Side-chain swaps in a nanobody against a hemerythrin-like protein

The target is a hemerythrin-like domain-containing protein from Oxalobacteraceae: MHTDDAVQRARLTALGRALRDLHKQLIHIESQYFGAVGSPLELLQLVTNHPNFAWLQKLSGLMTQMDERLDDEEPVTAEDAVTYRRAIESLIGPSEQGDLEFRAKYNAMLHDGPELVMAHGAVRKQLSEIVAIGDPA

The starting binder is a 119-residue nanobody: DVQLVESGGGLVQAGGSLRLSCAASGFTFSKTNFYWGRQAPGKGREWVSGIYPKSNDKAYASSVKGRFTISRDNAKNTLYLQMNNLKPEDTALYYCAKSPPGTYFIAYWGQGTQVTVSS

Predicted complex (target, then binder):
Amino acid sequence: MHTDDAVQRARLTALGRALRDLHKQLIHIESQYFGAVGSPLELLQLVTNHPNFAWLQKLSGLMTQMDERLDDEEPVTAEDAVTYRRAIESLIGPSEQGDLEFRAKYNAMLHDGPELVMAHGAVRKQLSEIVAIGDPA
Amino acid sequence: DVQLVESGGGLVQAGGSLRLSCAASGFTFSKTNFYWGRQAPGKGREWVSGIYPKSNDKAYASSVKGRFTISRDNAKNTLYLQMNNLKPEDTALYYCAKSPPGTYFIAYWGQGTQVTVSS
């Protein structure tokens, strides 16, 4: 119960860190079509306004929801964490059900991005540690 | 319950000053990236300033550098934009926005406050 809360918060925090690295790699790859981007504010202009970045909103939306959940004092359950795991797996795999549009773009980038492959693996490791109630941590 | 509420807009003559405020609630203010953006009618969104959790990391668009100053008060959960030497080109709906730590995407933004600079 309460010890479960601490375990689940640690798992979601680690997943969130891995997702931030993954998101940076995706932004980096998409931004290469625009040449050198000189500052963080210029990158934000592109990410906000250019249609090439619109598909990433599904991932960034989930990352936002996780951040807000971790700021909430309500205890985090294993079921909560599994819900986030399933939503992320819908975008990047390996779940059988998924978001076909996101996966098409994401998988194309994996083929051409060794740094993205490493970030993907790090996220997969953190997802594998999120298990349902009754399973060992 | 994320809320970002802008205030301080209004009508001002060219060369004048305004200070915008953004009251924030529902998240950890001190760990958050904040931005001021603006949108003039018929134009895209322009991000004019950003401020990051580390105290000296601020950014400005070239169109406002030297005239606008972003700041934050973590004790009051409030973001500020001091706008000096205002020009008619600065006329826009101004809004604050936030992103999660370590990211470059906008998670939430407010409804905005209108700034109108008359010549």

The site lies on the target's helices. It includes a nonpolar patch (Pro40, Leu41, Leu44) followed by polar Gln45, Thr48 and Asn49, along with Arg20, His23 and a stretch running from Ser60, Met63 and Thr64 to acidic Asp67, Glu68 and Asp71. Numbering is sequential along each chain and follows no antibody scheme.

All structures and changes in binding here are computed, and none has been checked by experiment. Every swap is in the binder, and each mutant is compared with the parent sequence, meaning the best design so far.

Problem 1. What follows from Phe34→Met/Ile106→Leu/Ala107→Val, in CDR1 and CDR3?

Solution. Predicted affinity falls, and the mutant cannot be placed reliably on the target. In the parent sequence, Ile106 rests on target Leu44 and Ala107 on target Thr64, while Phe34 has no lasting contact. All three positions stay nonpolar, so shape may be the difficulty.

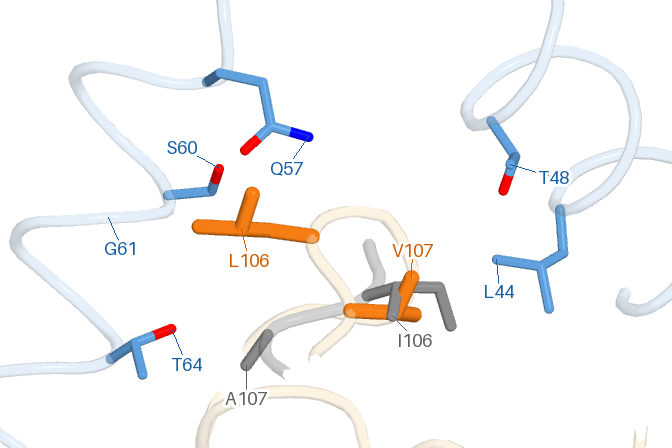
Overlay of Ile106→Leu/Ala107→Val near target Leu44 and Thr64, with old side chains gray, new ones orange and target residues blue. The close-ups each come from a single predicted structure, whose polar contacts are dashed; the text follows the consensus of the predictions, so the two can differ.

Problem 2. How does Tyr104→Ile/Phe105→His in CDR3 fare?

Solution. It is predicted to bind worse, with an uncertain pose. Tyr104 originally lies against target Pro40 and Leu43, and Phe105 against target His23, Ser60 and Met63. A polar histidine may suit the methionine poorly, though the two swaps cannot be separated.

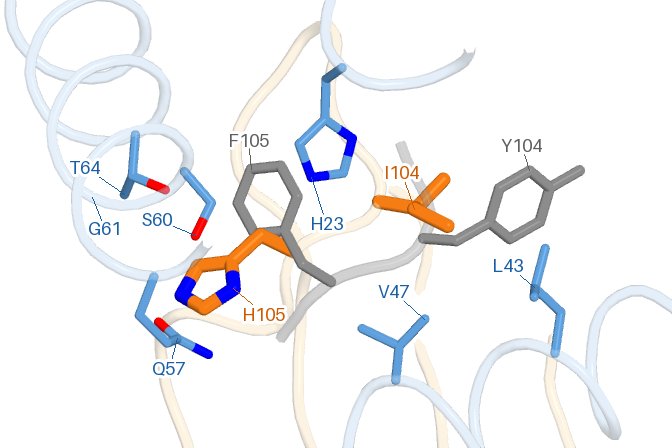
Overlay of Tyr104→Ile/Phe105→His with target His23, Leu43 and Ser60.

Problem 3. What does Phe27→Leu/Thr28→Ser/Pro100→Glu, in CDR1 and CDR3, do?

Solution. Predicted affinity falls sharply, and no dependable pose emerges. Phe27 only grazes target Asp71, Pro100 grazes target Asp67, and Thr28 has no regular partner. Glutamate might be repelled by Asp67, or losing proline might loosen the loop.

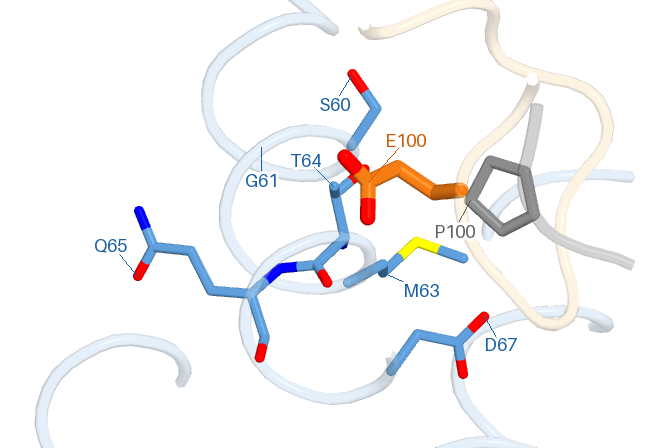
Overlay of Pro100→Glu with target Met63, Thr64 and Asp67.

Problem 4. How does Phe27→Ile/Pro101→Ile/Tyr104→Lys, in the same loops, compare?

Solution. The calculation strongly disfavors it and leaves its placement unresolved. Phe27 and Pro101 make only marginal contacts, the latter with target Arg20 and Asp67. Lysine brings a charge where Tyr104 meets nonpolar target Pro40 and Leu43, a plausible cost.

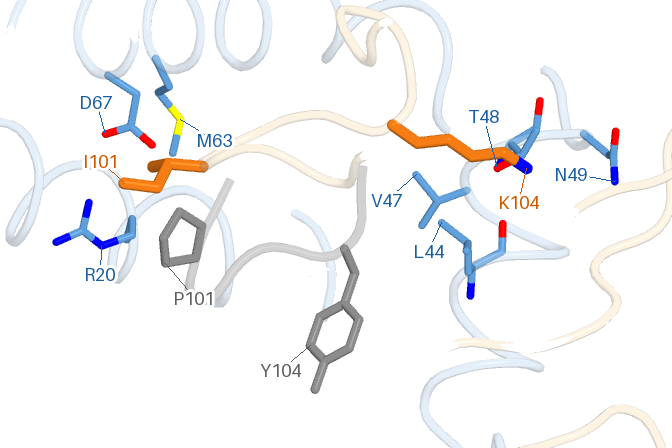
Overlay of Pro101→Ile/Tyr104→Lys with target Arg20, Leu44 and Asp67.

Problem 5. What happens with Tyr35→Arg/Phe105→Leu, in CDR1 and CDR3?

Solution. This mutant is predicted to bind far worse and has no trustworthy pose. Tyr35 covers target Leu41 and Leu44, probably poor neighbors for a charged arginine. Leucine keeps position 105 nonpolar, and its own effect cannot be read from this pair.

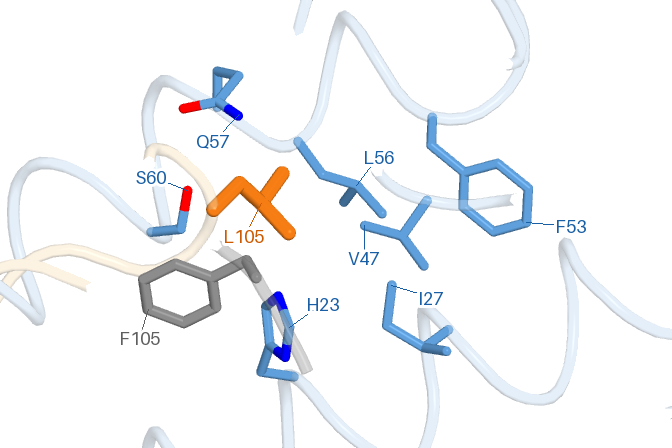
Overlay of Phe105→Leu with target His23, Ile27 and Ser60.

Problem 6. What is the effect of Phe27→Trp/Ser55→Glu/Gly102→Asp, one swap in each CDR?

Solution. Predicted affinity rises, and this becomes the parent sequence. Where phenylalanine only brushes target Asp71, Trp27 lies against target Asp67 and Asp71, with a backbone hydrogen bond to the latter. Binder Tyr108 also gains contact with target Thr64. Position 55 still has no steady partner and 102 still skims target Lys24, so the larger ring is the likeliest contributor, though it is not tested alone.

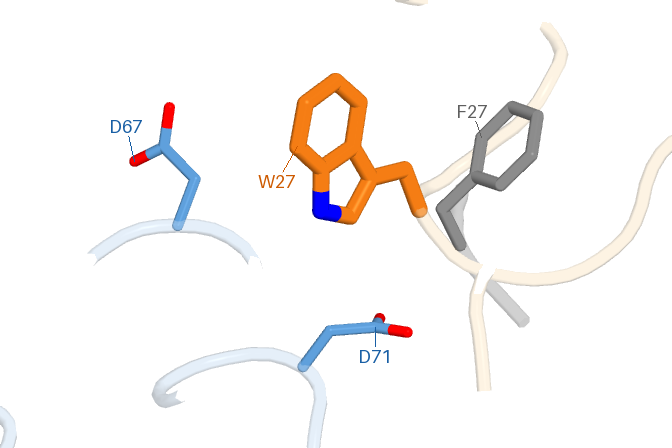
Overlay of Phe27→Trp with target Asp67 and Asp71.

Problem 7. Which way does Pro101→Lys/Tyr104→Trp in CDR3 move the prediction?

Solution. The mutant is predicted to bind worse. Trp104 keeps tyrosine's contacts with target Pro40 and Leu43, and Lys101, like proline, hardly reaches target Arg20. Binder Trp27 loses its packing against target Asp67, but the contacts at the swapped positions explain little.

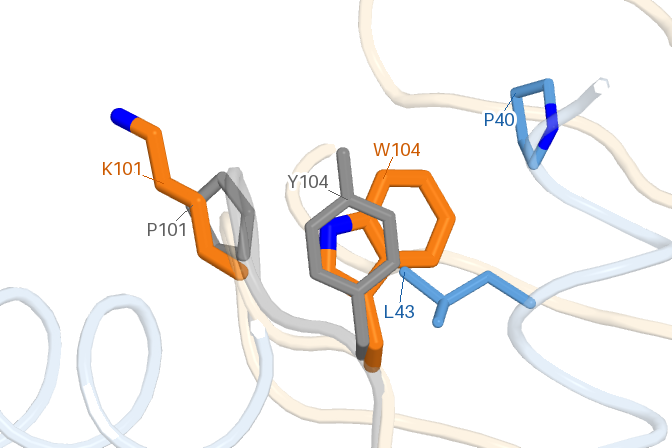
Pro101→Lys/Tyr104→Trp, shown with target Pro40 and Leu43.

Problem 8. What comes of Tyr52→Arg/Tyr104→Leu/Tyr108→Ala, in CDR2 and CDR3?

Solution. It is disfavored by the calculation. Arg52 loses a faint contact with target Pro40 and Leu41, and Leu104 holds target Leu43 but gives up Pro40. Ala108 no longer reaches target Thr64 and Glu68. Reduced surface coverage is a reasonable explanation.

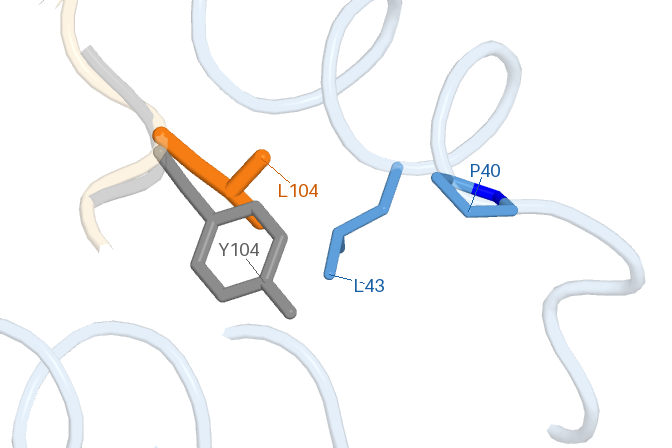
Tyr104→Leu beside target Pro40 and Leu43.

Problem 9. How does the CDR3 mutant Pro100→Glu/Phe105→Met/Tyr108→Ser perform?

Solution. Predicted affinity falls steeply, leaving no reliable structure to inspect. Serine removes the ring that lies on target Thr64 and Glu68, and methionine replaces the one at target His23, Ser60 and Met63. Glu100 again accompanies a large loss, consistent with repulsion from target Asp67.

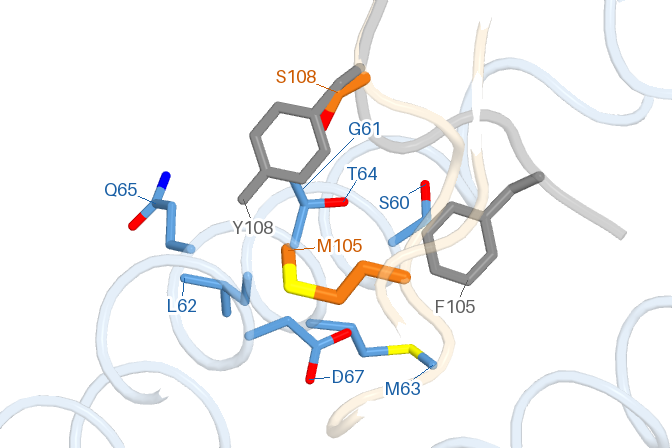
Overlay of Phe105→Met/Tyr108→Ser with target Ser60, Met63 and Thr64.

Problem 10. What about Tyr35→His/Ala59→Tyr/Asp102→Phe, across the three CDRs?

Solution. It is predicted to bind much worse, and its pose is in doubt. Histidine is more polar than the ring covering target Leu41 and Leu44, while tyrosine may crowd the spot where Ala59 meets Leu41. Phe102 also removes an acid near target Lys24.

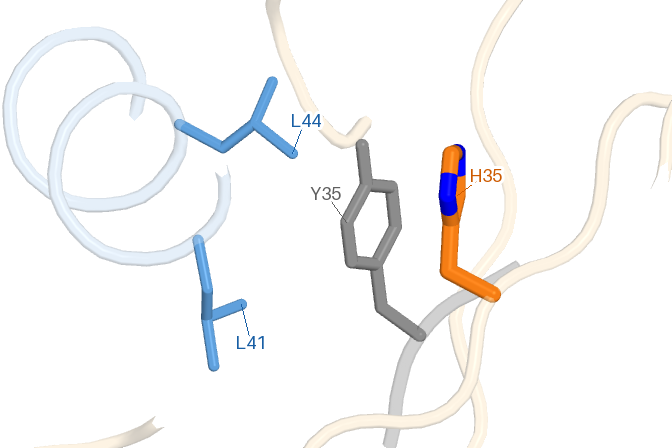
Tyr35→His beside target Leu41 and Leu44.

Problem 11. What results from Tyr35→Arg/Pro101→Met/Asp102→Glu, in CDR1 and CDR3?

Solution. The calculation heavily disfavors it and finds no convincing placement. Pro101 and Asp102 are peripheral in the parent sequence, whereas Tyr35 sits on the target's leucines. Every replacement of Tyr35 so far accompanies a large loss, suggesting that this patch tolerates charged or more polar partners poorly.

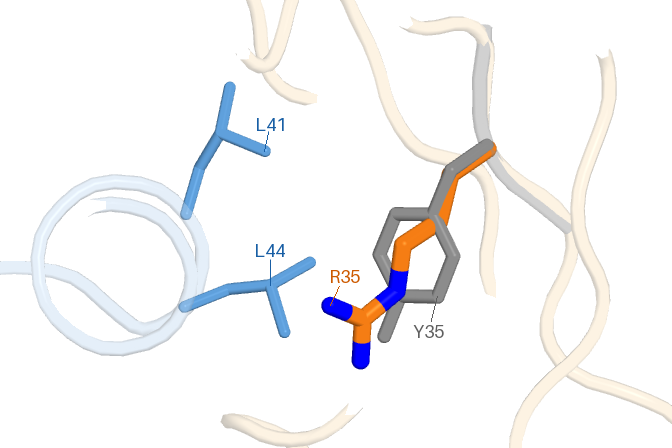
Overlay of Tyr35→Arg with target Leu41 and Leu44.

Problem 12. How does Tyr104→Met/Phe105→Leu/Ala107→Asn in CDR3 fare?

Solution. It is predicted to bind better, and all three swaps are carried forward. Flexible Met104 keeps target Pro40 and Leu43 and adds Leu44. Leu105 retains target Ser60 and Met63 but leaves His23. Where alanine only skims target Thr64, Asn107 hydrogen-bonds to target Asp67, a natural pairing of amide and carboxylate.

Elsewhere, binder Tyr108 trades packing on target Thr64 for a hydrogen bond to Asp71, while binder Trp27 and Trp47 lose packing on target Asp67 and Thr48, respectively. The new hydrogen bonds may outweigh these losses, but no single swap can be credited. Leu105 is acceptable here, which points toward Arg35 as the trouble in Problem 5.

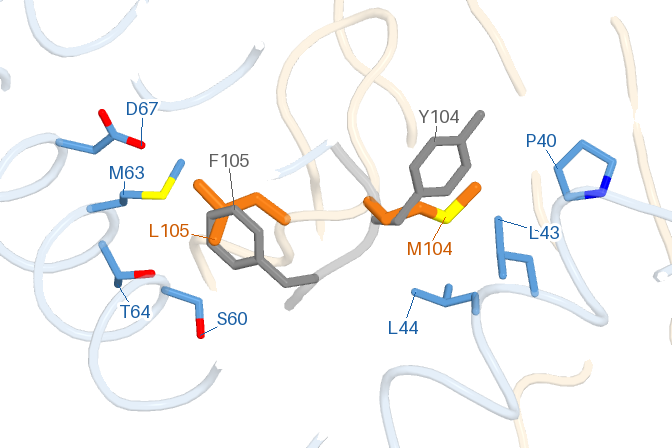
Tyr104→Met/Phe105→Leu among target Pro40, Leu43, Leu44, Ser60 and Met63.

Problem 13. What does Tyr52→Phe/Thr103→Asp, in CDR2 and CDR3, do?

Solution. Predicted affinity falls a long way. Phe52 turns a glancing contact into packing on target Pro40, and Asp103 exchanges threonine's packing on target Arg20 for a hydrogen bond to His23. These contacts do not explain so large a loss, although partly burying a carboxylate could be costly.

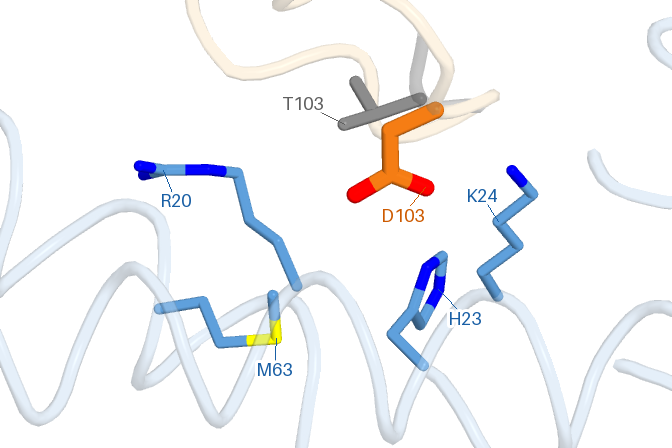
Thr103→Asp with target Arg20, His23 and Lys24.

Problem 14. What does Tyr52→Phe/Pro100→Arg, in the same loops, do?

Solution. The calculation favors it, making it the parent sequence. Phe52 again settles on target Pro40. Arg100 keeps proline's packing against target Arg20 and forms a salt bridge with target Asp67. The two arginines bring like charges close, which a new salt bridge from binder Asp102 to Arg20 may offset.

Binder Leu105 gains target His23 and Thr64, while binder Tyr35 and Trp47 lose target Leu41 and Met104 loses target Leu43. Since Phe52 also appears in the previous mutant, Arg100 is the more plausible source of this gain, and Asp103 of that loss.

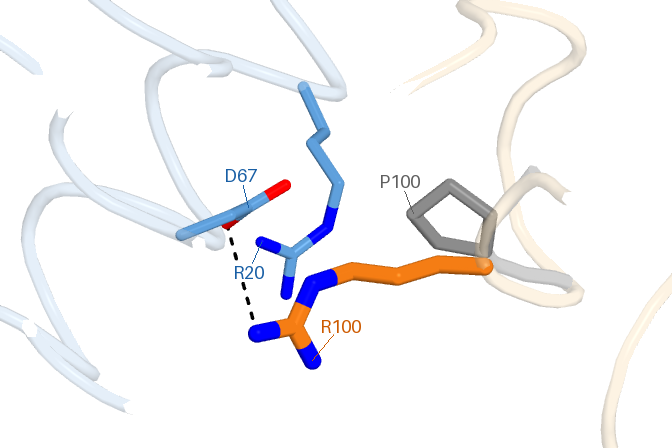
Pro100→Arg with target Arg20 and Asp67.

Problem 15. How does Pro101→Gly/Thr103→Asp in CDR3 compare?

Solution. The mutant is predicted to bind worse. Position 101 has no stable contact either way, and 103 stays against target Arg20. However, binder Asp102 moves its salt bridge from target Arg20 to Lys24, and Leu105 loses target His23 and Thr64. Binder Tyr35 and Met104 regain target Leu41 and Leu43, apparently without compensating. Adjacent acids or a flexible glycine may rearrange the loop.

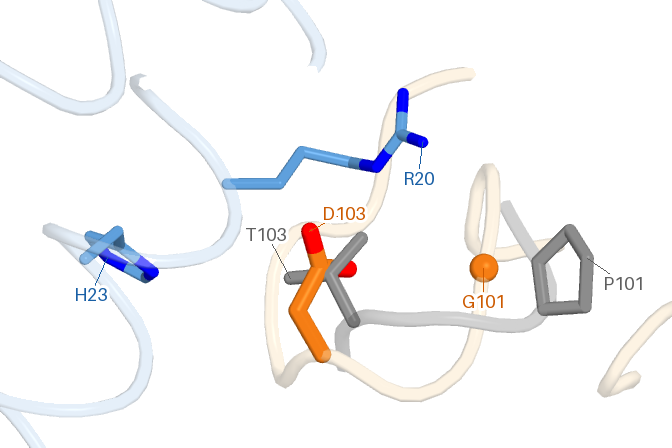
Pro101→Gly/Thr103→Asp near target Arg20 and His23.

Problem 16. What follows from Gly50→Leu/Asp102→His/Ile106→Asn, in CDR2 and CDR3?

Solution. Predicted affinity falls greatly, and the binding geometry is unresolved. His102 removes the acid paired with target Arg20, and Asn106 puts a polar amide where isoleucine meets target Leu44. Leucine may also be too bulky where Gly50 just reaches target Leu41.

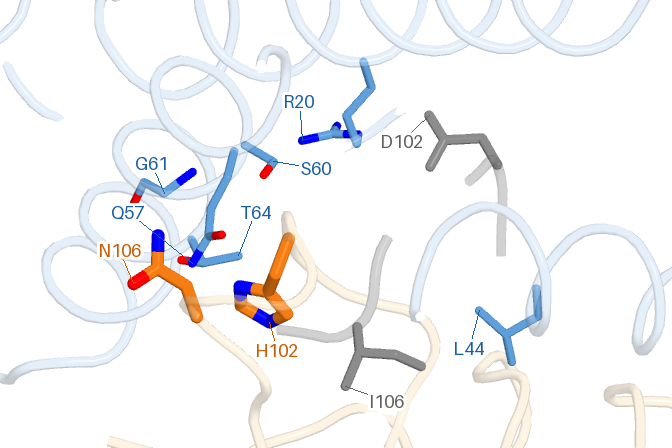
Overlay of Asp102→His/Ile106→Asn with target Arg20 and Leu44.

Problem 17. What is the effect of Pro101→Gly/Leu105→Phe/Asn107→Val in CDR3?

Solution. It is strongly disfavored by the calculation. Gly101 stays out of contact, while Val107 loses asparagine's hold on target Thr64 and Asp67 and merely brushes Leu44. Position 105 moves from target His23, Ser60, Met63 and Thr64 to Ile27, Leu43, Leu44 and Val47, and binder Ile106 shifts from target Leu44 to His23.

Binder Asp102 loses its salt bridge and Tyr108 leaves target Glu68, although binder Asp1 and Trp47 pick up target Asp71 and Leu41. Earlier parent sequences accommodate Phe105, so the loop may be slipping for want of the Asn107 hydrogen bond or the stiffness of Pro101.

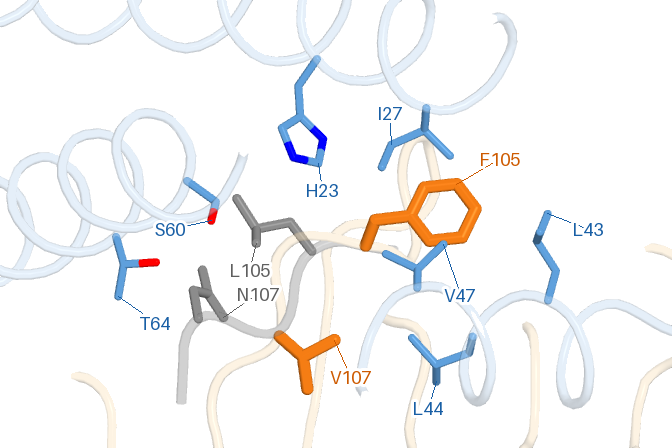
Leu105→Phe/Asn107→Val among target His23, Ile27, Leu44 and Thr64.

The best design is the mutant from Problem 14, which is predicted to bind far better than the start and has a confidently modelled interface. It carries Phe27→Trp/Tyr52→Phe/Ser55→Glu/Pro100→Arg/Gly102→Asp/Tyr104→Met/Phe105→Leu/Ala107→Asn.

Its sequence is: DVQLVESGGGLVQAGGSLRLSCAASGWTFSKTNFYWGRQAPGKGREWVSGIFPKENDKAYASSVKGRFTISRDNAKNTLYLQMNNLKPEDTALYYCAKSRPDTMLINYWGQGTQVTVSS

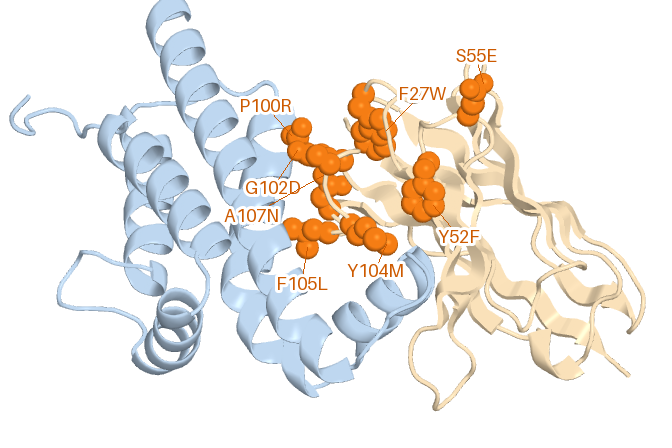
The whole final complex, with the target pale blue, the binder pale orange and side chains that differ from the start as orange spheres.

Against this target, the predictions favor nonpolar packing combined with matched polar contacts. Binder Tyr35, Trp47, Phe52, Ala59, Met104 and Ile106 cover the target's Pro40, Leu41 and Leu44 patch, and Leu105 fits by target His23, Ser60, Met63 and Thr64. Framework Arg45 and Trp47 add hydrogen bonds around target Gln45, Thr48 and Asn49.

The target's acidic stretch appears to prefer positive charge and hydrogen-bond donors, with binder Arg100 and Asn107 at Asp67 and Tyr108 at Asp71. Target Arg20 is suited by an acid at binder position 102 and a neutral threonine at 103. A large ring at 27 also belongs to a favored combination, although its contacts do not persist in the final model.

The predictions argue against acids at binder positions 100 and 103, charged or more polar replacements at 35, 104 and 106, and small side chains at 108. Because every mutant combines several swaps, each of these preferences remains an inference.